Client: Which surface of the target does this binder cover?

Consultant: A patch of loops, flanked by helix and strand, on a HIT family protein from Paraphotobacterium marinum. The design is a helical minibinder of 94 residues. All structures and binding changes here are computed predictions, not observations.

Client: The target sequence is: MLETNIMSVKLDSVLKSDSHLLGYFPNSYILLMKEKIGPWVVLVPRQQENLTEWYELTESQQNSLNKEINCISHCLKNEFSTDKLNISIIGNIVSQLHIHIVSRQKNDYIWPKPIWGNTKNVQFSTSEIMPIKNKIVNYLTKNFVSFKTTK

The starting binder is: SKKFTELTKEERLEVAKEYIKKVYEEADEDELDEERFEAAIIVANRAIQAKDVEALEYALEVAKEGSKVDDEDIKAAFLELIDNAKSDIKELRR

Backbone model:
Amino acid sequence: MLETNIMSVKLDSVLKSDSHLLGYFPNSYILLMKEKIGPWVVLVPRQQENLTEWYELTESQQNSLNKEINCISHCLKNEFSTDKLNISIIGNIVSQLHIHIVSRQKNDYIWPKPIWGNTKNVQFSTSEIMPIKNKIVNYLTKNFVSFKTTK
Amino acid sequence: SKKFTELTKEERLEVAKEYIKKVYEEADEDELDEERFEAAIIVANRAIQAKDVEALEYALEVAKEGSKVDDEDIKAAFLELIDNAKSDIKELRR
């Protein structure tokens, strides 16, 4: 009788169109960006509706997200040839709060610049992205208690 | 359907309890503890957004019961949720 959508944090349409949804942590959606650099993972907090800034989260919500960020960070360092992680919150186009976690390699075509304004708008093909997706999903399944994939 | 924050305090508690009950009824036995953990977090986060101490206290009750599991990783996750929920309740009552 009483109906509500307790799970109703909507992903921004640009984030959705630019990525593959890998699944979700308890506190965030996990996106793999289609752009051929990285891998480039984006976490989108789902702890509150209409989040735009990090300071809008409670301290405990921030701490919970830090654990999810760290899990992705370990995944990218352990499972890919990552020389540095670039972790940033930049929302000048998409205002919905989202955290970029980008695997950088000294031989990537943008090194040593940040990726912002320097990407070529070239996407991974399906055959290129599927092994990347599988490696990330396998790592998260083994290493995070409540990770769920979309399949 | 209405957003959780748009409900009355009494309706939010009813929805939260129904959601937790549904998780107990529908989760596979081997995934139940993980499903309970995720559900408790979701209720806690929605209660925080609604500034609803009673709904957050219900999430805390769910987490305390969930922490009785044998799996040490899941138990640790519930204990952290307990600590976080207590902190958030204190902040909301301020």

With that as the parent sequence, what do the binder edits p.Ser1Thr and p.Tyr19Trp do?

Consultant: Ser1, in a loop, grazes target Thr4 and Asn5; Tyr19, on helix 1, rests against target Ile6. Predicted binding is essentially unchanged. Thr1 meets target Glu3 and Trp19 target Met7, apparently an even trade.

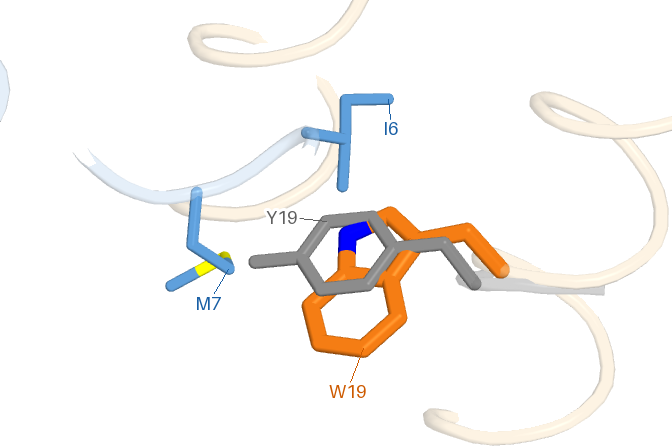
The p.Tyr19Trp edit, old side chain gray and new orange, with target Ile6 and Met7 in blue. Here and below, any dashes link polar atoms that lie close in one sampled model; a bond that most other predictions lack is treated as absent in the text.

Client: And p.Gln49His, on helix 2?

Consultant: Gln49 lies against target Gln48 and Glu49, hydrogen-bonding to the latter's backbone. The variant comes out level in the prediction. Histidine loses the bond but touches both residues, which may suffice.

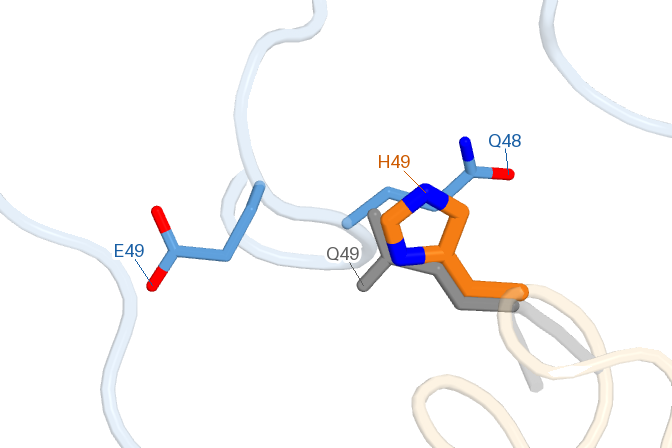
The p.Gln49His edit beside target Gln48 and Glu49.

Client: What about p.Ser1His with p.Val15Met?

Consultant: Ser1 brushes target Thr4 and Asn5, while Val15, on helix 1, touches target Leu2. Predicted binding holds steady. His1 finds no lasting partner, and Met15 reaches target Ile6, probably exchanging one hydrophobic contact for another.

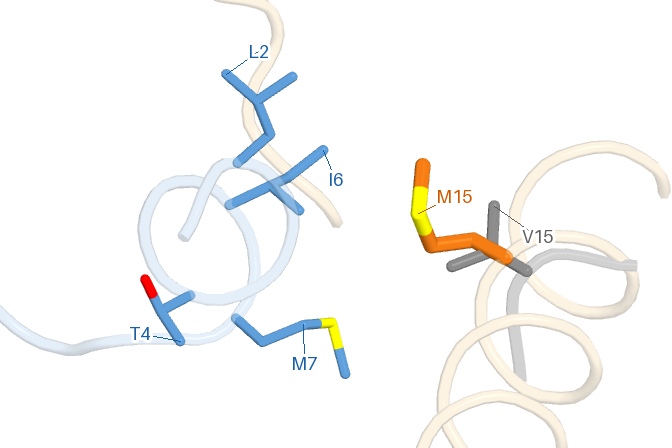
The p.Val15Met edit with target Leu2, Thr4, Ile6 and Met7.

Client: How do p.Glu38Asp and p.Ile41Tyr fare together?

Consultant: On helix 2, Glu38 forms salt bridges with target Arg46 and Lys148, and Ile41 sits against target Pro26. The pair is predicted to diminish binding greatly. Asp38 keeps only the Lys148 bridge; Tyr41 touches target Pro26 and Asn27 and hydrogen-bonds to Ser64. The shorter acid or the bulkier ring could be responsible.

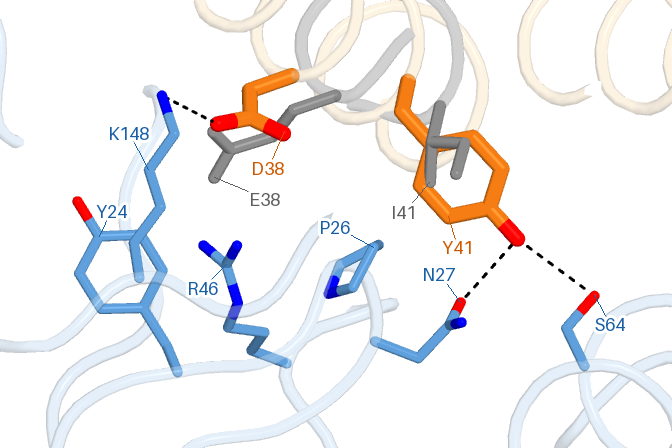
The p.Glu38Asp and p.Ile41Tyr edits near target Pro26, Arg46, Ser64 and Lys148.

Client: What does p.Arg46Asn do?

Consultant: The binder's Arg46, on helix 2, touches target Ile6 and hydrogen-bonds to its backbone. The prediction hardly moves. Asparagine still touches Ile6 and bonds to the backbone of target Met7, seemingly an adequate substitute.

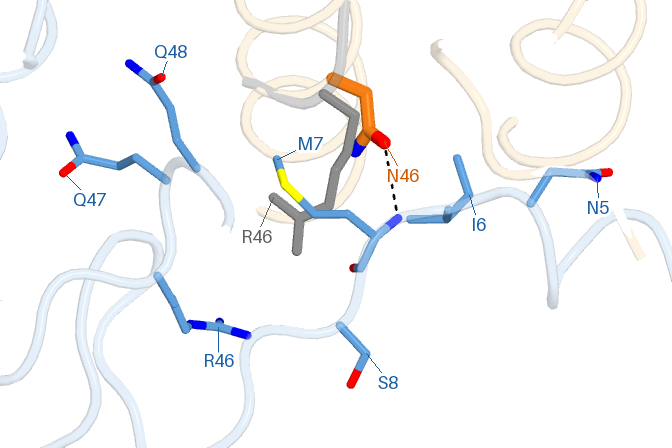
The p.Arg46Asn edit beside target Ile6 and Met7.

Client: And p.Ile41Phe alone?

Consultant: This replaces the isoleucine against target Pro26. The variant comes out far behind in the prediction. No reliable bound arrangement emerges, so its contacts are unknown, but this and the tyrosine variant suggest little room for a ring.

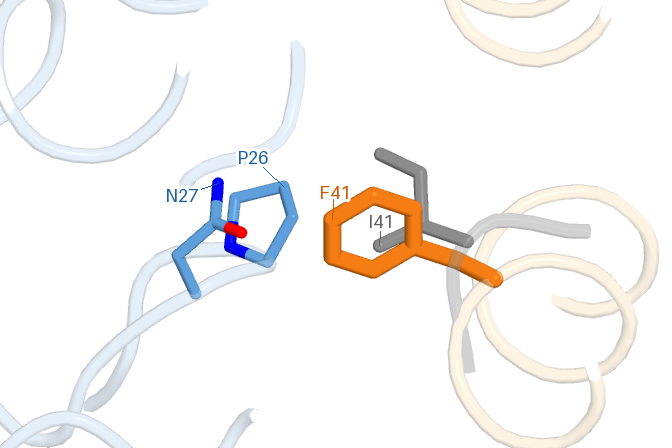
The p.Ile41Phe edit with target Pro26 and Asn27.

Client: What of p.Tyr19His with p.Asp88Ser?

Consultant: Tyr19 touches target Ile6; Asp88, on helix 4, hydrogen-bonds to target Thr58 and Ser60. Predicted binding is much weaker. His19 meets target Met7, and Ser88 only skims target Ser60, which gains a bond from binder Asn84. Losing the carboxylate's hold on two hydroxyls is a plausible cause, though neither edit is isolated.

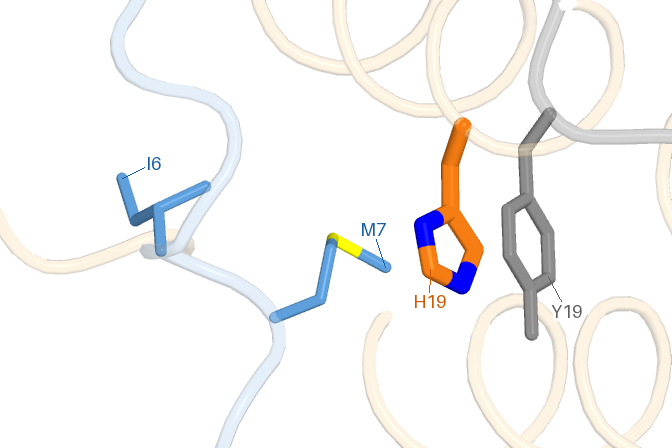
The p.Tyr19His edit near target Ile6 and Met7.

Client: How about p.Glu38Phe with p.Ile41Val?

Consultant: Glu38 pairs with target Arg46 and Lys148, and Ile41 contacts target Pro26. These edits are predicted to boost binding greatly, and the variant becomes the parent sequence. Phe38 spreads over target Tyr24, Phe25, Pro26, Ser146, Phe147 and Lys148, while Val41 retains Pro26. Covering this largely nonpolar patch probably outweighs the salt bridges, but the smaller valine may contribute too.

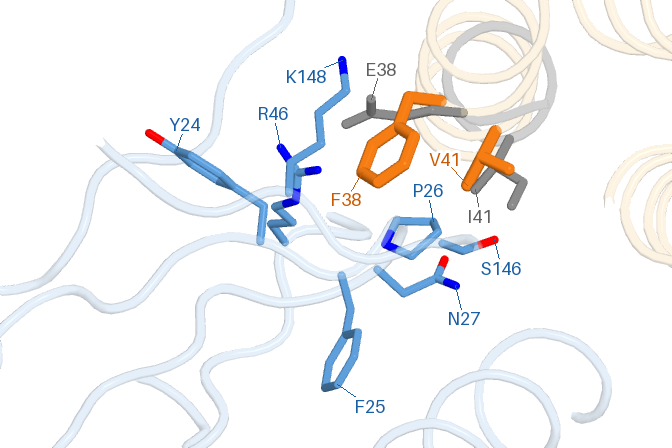
The p.Glu38Phe and p.Ile41Val edits with target Tyr24, Phe25, Pro26, Ser146 and Lys148.

Client: What happens with p.Glu34Tyr and p.Ile48Phe?

Consultant: Both sit on helix 2, Glu34 just reaching target Val145 and Ile48 grazing target Thr58 and Gln61. The pair is predicted to destabilize the complex severely. The binder's placement becomes uncertain; either ring might crowd the interface, but no contacts confirm that.

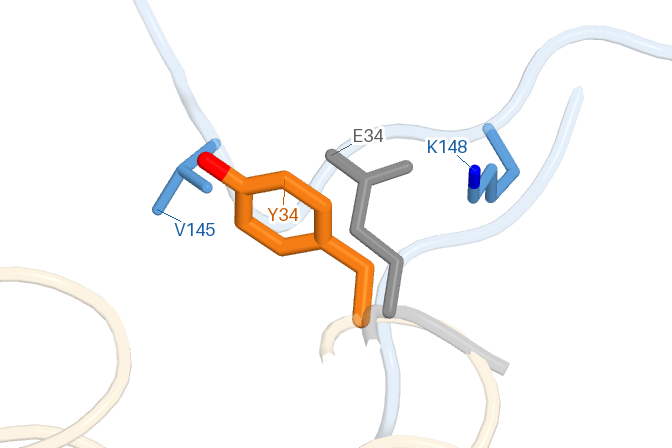
The p.Glu34Tyr edit near target Val145 and Lys148.

Client: And p.Asp71Asn?

Consultant: Asp71, in a binder loop, has no persistent target contact. Predicted binding stays about the same. Asparagine has none either, so this charge probably matters little.

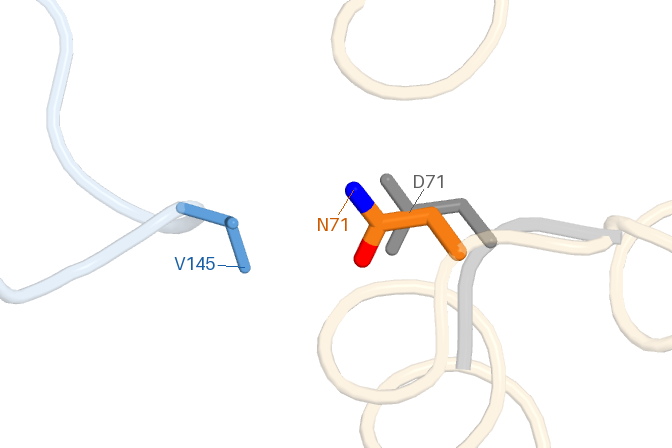
The p.Asp71Asn edit with target Val145.

Client: What does p.Phe37His do?

Consultant: In the parent sequence, Phe37 on helix 2 leans on target Pro26. The variant comes out ahead in the prediction and is carried forward. His37 and the backbone of binder Glu34 hydrogen-bond to target Ser146. Binder Ala77 replaces Asp73 against target Val145, and binder Phe38 loses target Phe147. A polar ring may suit this loop better.

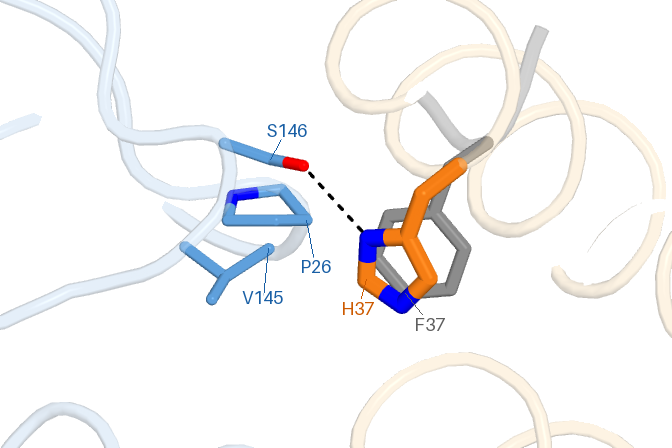
The p.Phe37His edit beside target Pro26, Val145 and Ser146.

Client: How about p.Gln49Asp?

Consultant: Gln49 still touches target Gln48 and Glu49 and bonds to the latter's backbone. Predicted binding is stronger, so this edit joins the parent sequence. Aspartate keeps the Gln48 contact and the backbone bond but no longer rests against Glu49. Perhaps the shorter side chain fits better; the contacts don't really explain the gain.

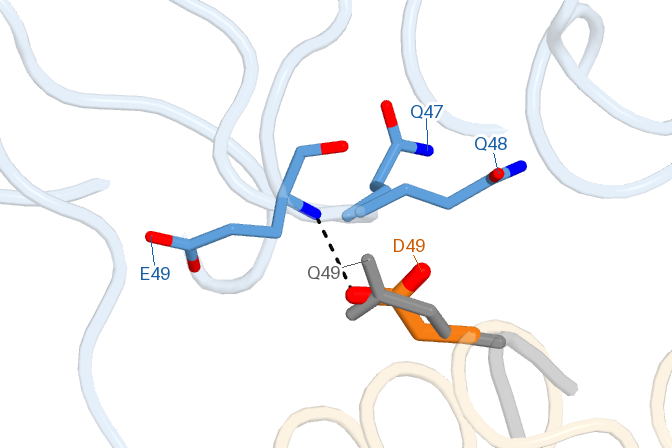
The p.Gln49Asp edit with target Gln47, Gln48 and Glu49.

Client: And p.Lys22Trp?

Consultant: Lys22, on helix 1, lies against target Leu2. The variant is inferior by the score. Tryptophan makes no stable target contact, suggesting that its rigid ring cannot follow lysine's flexible chain to the leucine.

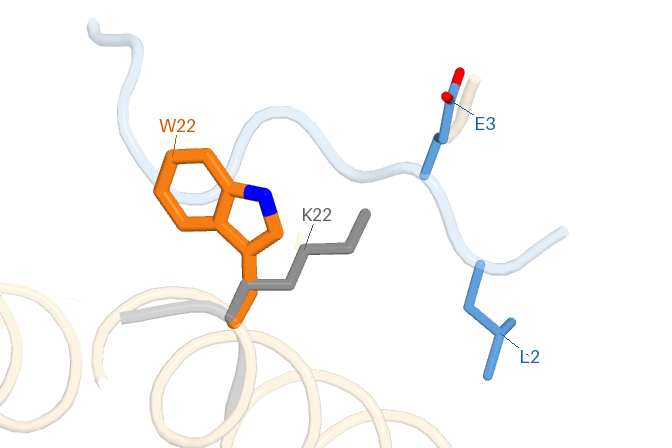
The p.Lys22Trp edit near target Leu2 and Glu3.

Client: What about p.Ala77Leu?

Consultant: Ala77, on helix 4, touches target Val145. The prediction is roughly a tie. Leucine keeps that contact, and packing increases elsewhere, but binder Glu34 and His37 lose their bonds to target Ser146. These changes may cancel.

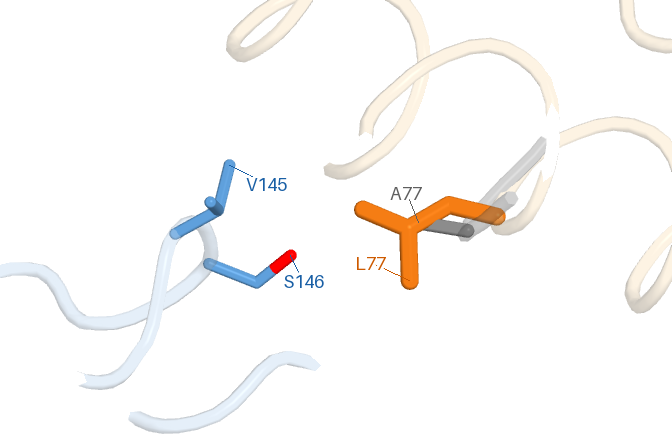
The p.Ala77Leu edit beside target Val145 and Ser146.

Client: How does p.Glu80Gln fare?

Consultant: Glu80, on helix 4, forms a salt bridge with target Lys67. Predicted binding is comparable. Glutamine scarcely reaches the lysine, so the bridge seems dispensable, as exposed ones often are.

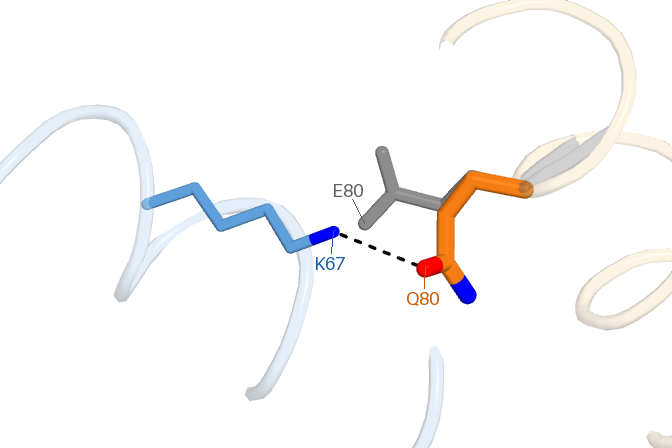
The p.Glu80Gln edit with target Lys67.

Client: And p.Asn45Glu?

Consultant: Asn45, on helix 2, hydrogen-bonds to target Asn27 and Gln61 and touches Gln47. This edit is predicted to diminish binding sharply. Glutamate keeps only the Gln47 contact, and packing shifts around target Leu2, Ile6 and Met7. Longer, charged and unable to donate hydrogen bonds, it probably cannot replace the amide.

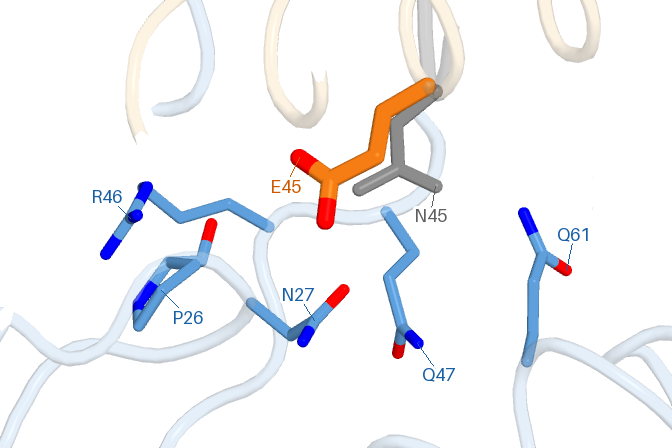
The p.Asn45Glu edit near target Asn27, Gln47 and Gln61.

Client: Which design is best overall?

Consultant: The one carrying p.Phe37His, p.Glu38Phe, p.Ile41Val and p.Gln49Asp. It comes out far ahead of the start in the prediction, with a confidently modelled interface. Its sequence is: SKKFTELTKEERLEVAKEYIKKVYEEADEDELDEERHFAAVIVANRAIDAKDVEALEYALEVAKEGSKVDDEDIKAAFLELIDNAKSDIKELRR

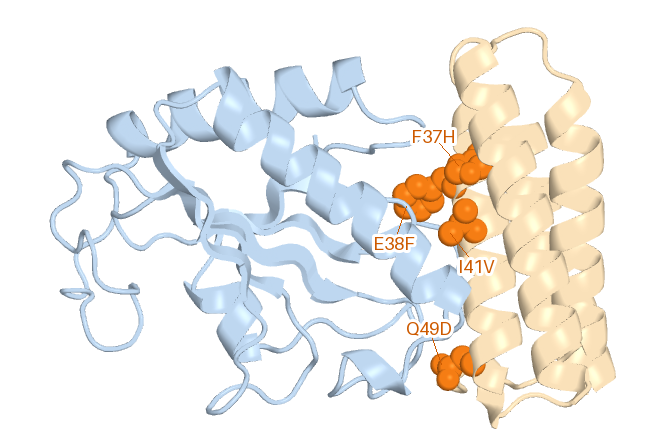
The final complex, target pale blue and binder pale orange, with changed side chains as orange spheres.

Client: So what does this target want from a binder?

Consultant: The predictions favor an interface carried by binder helix 2. They prefer an aromatic ring at 38, over target Tyr24, Phe25 and Pro26, together with a small aliphatic residue at 41. They also favor histidine at 37 beside target Ser146, asparagine at 45 bonding to target Asn27 and Gln61, and aspartate at 49 by the backbone of target Glu49.

On the flanks, they support keeping binder Lys22 against target Leu2 and, less certainly, binder Asp88 against target Thr58 and Ser60. Binder positions 1, 15, 46, 71, 77 and 80 tolerate the substitutions tried. The predictions argue against rings at 41, glutamate at 45, tryptophan at 22, and aromatics at 34 and 48 together.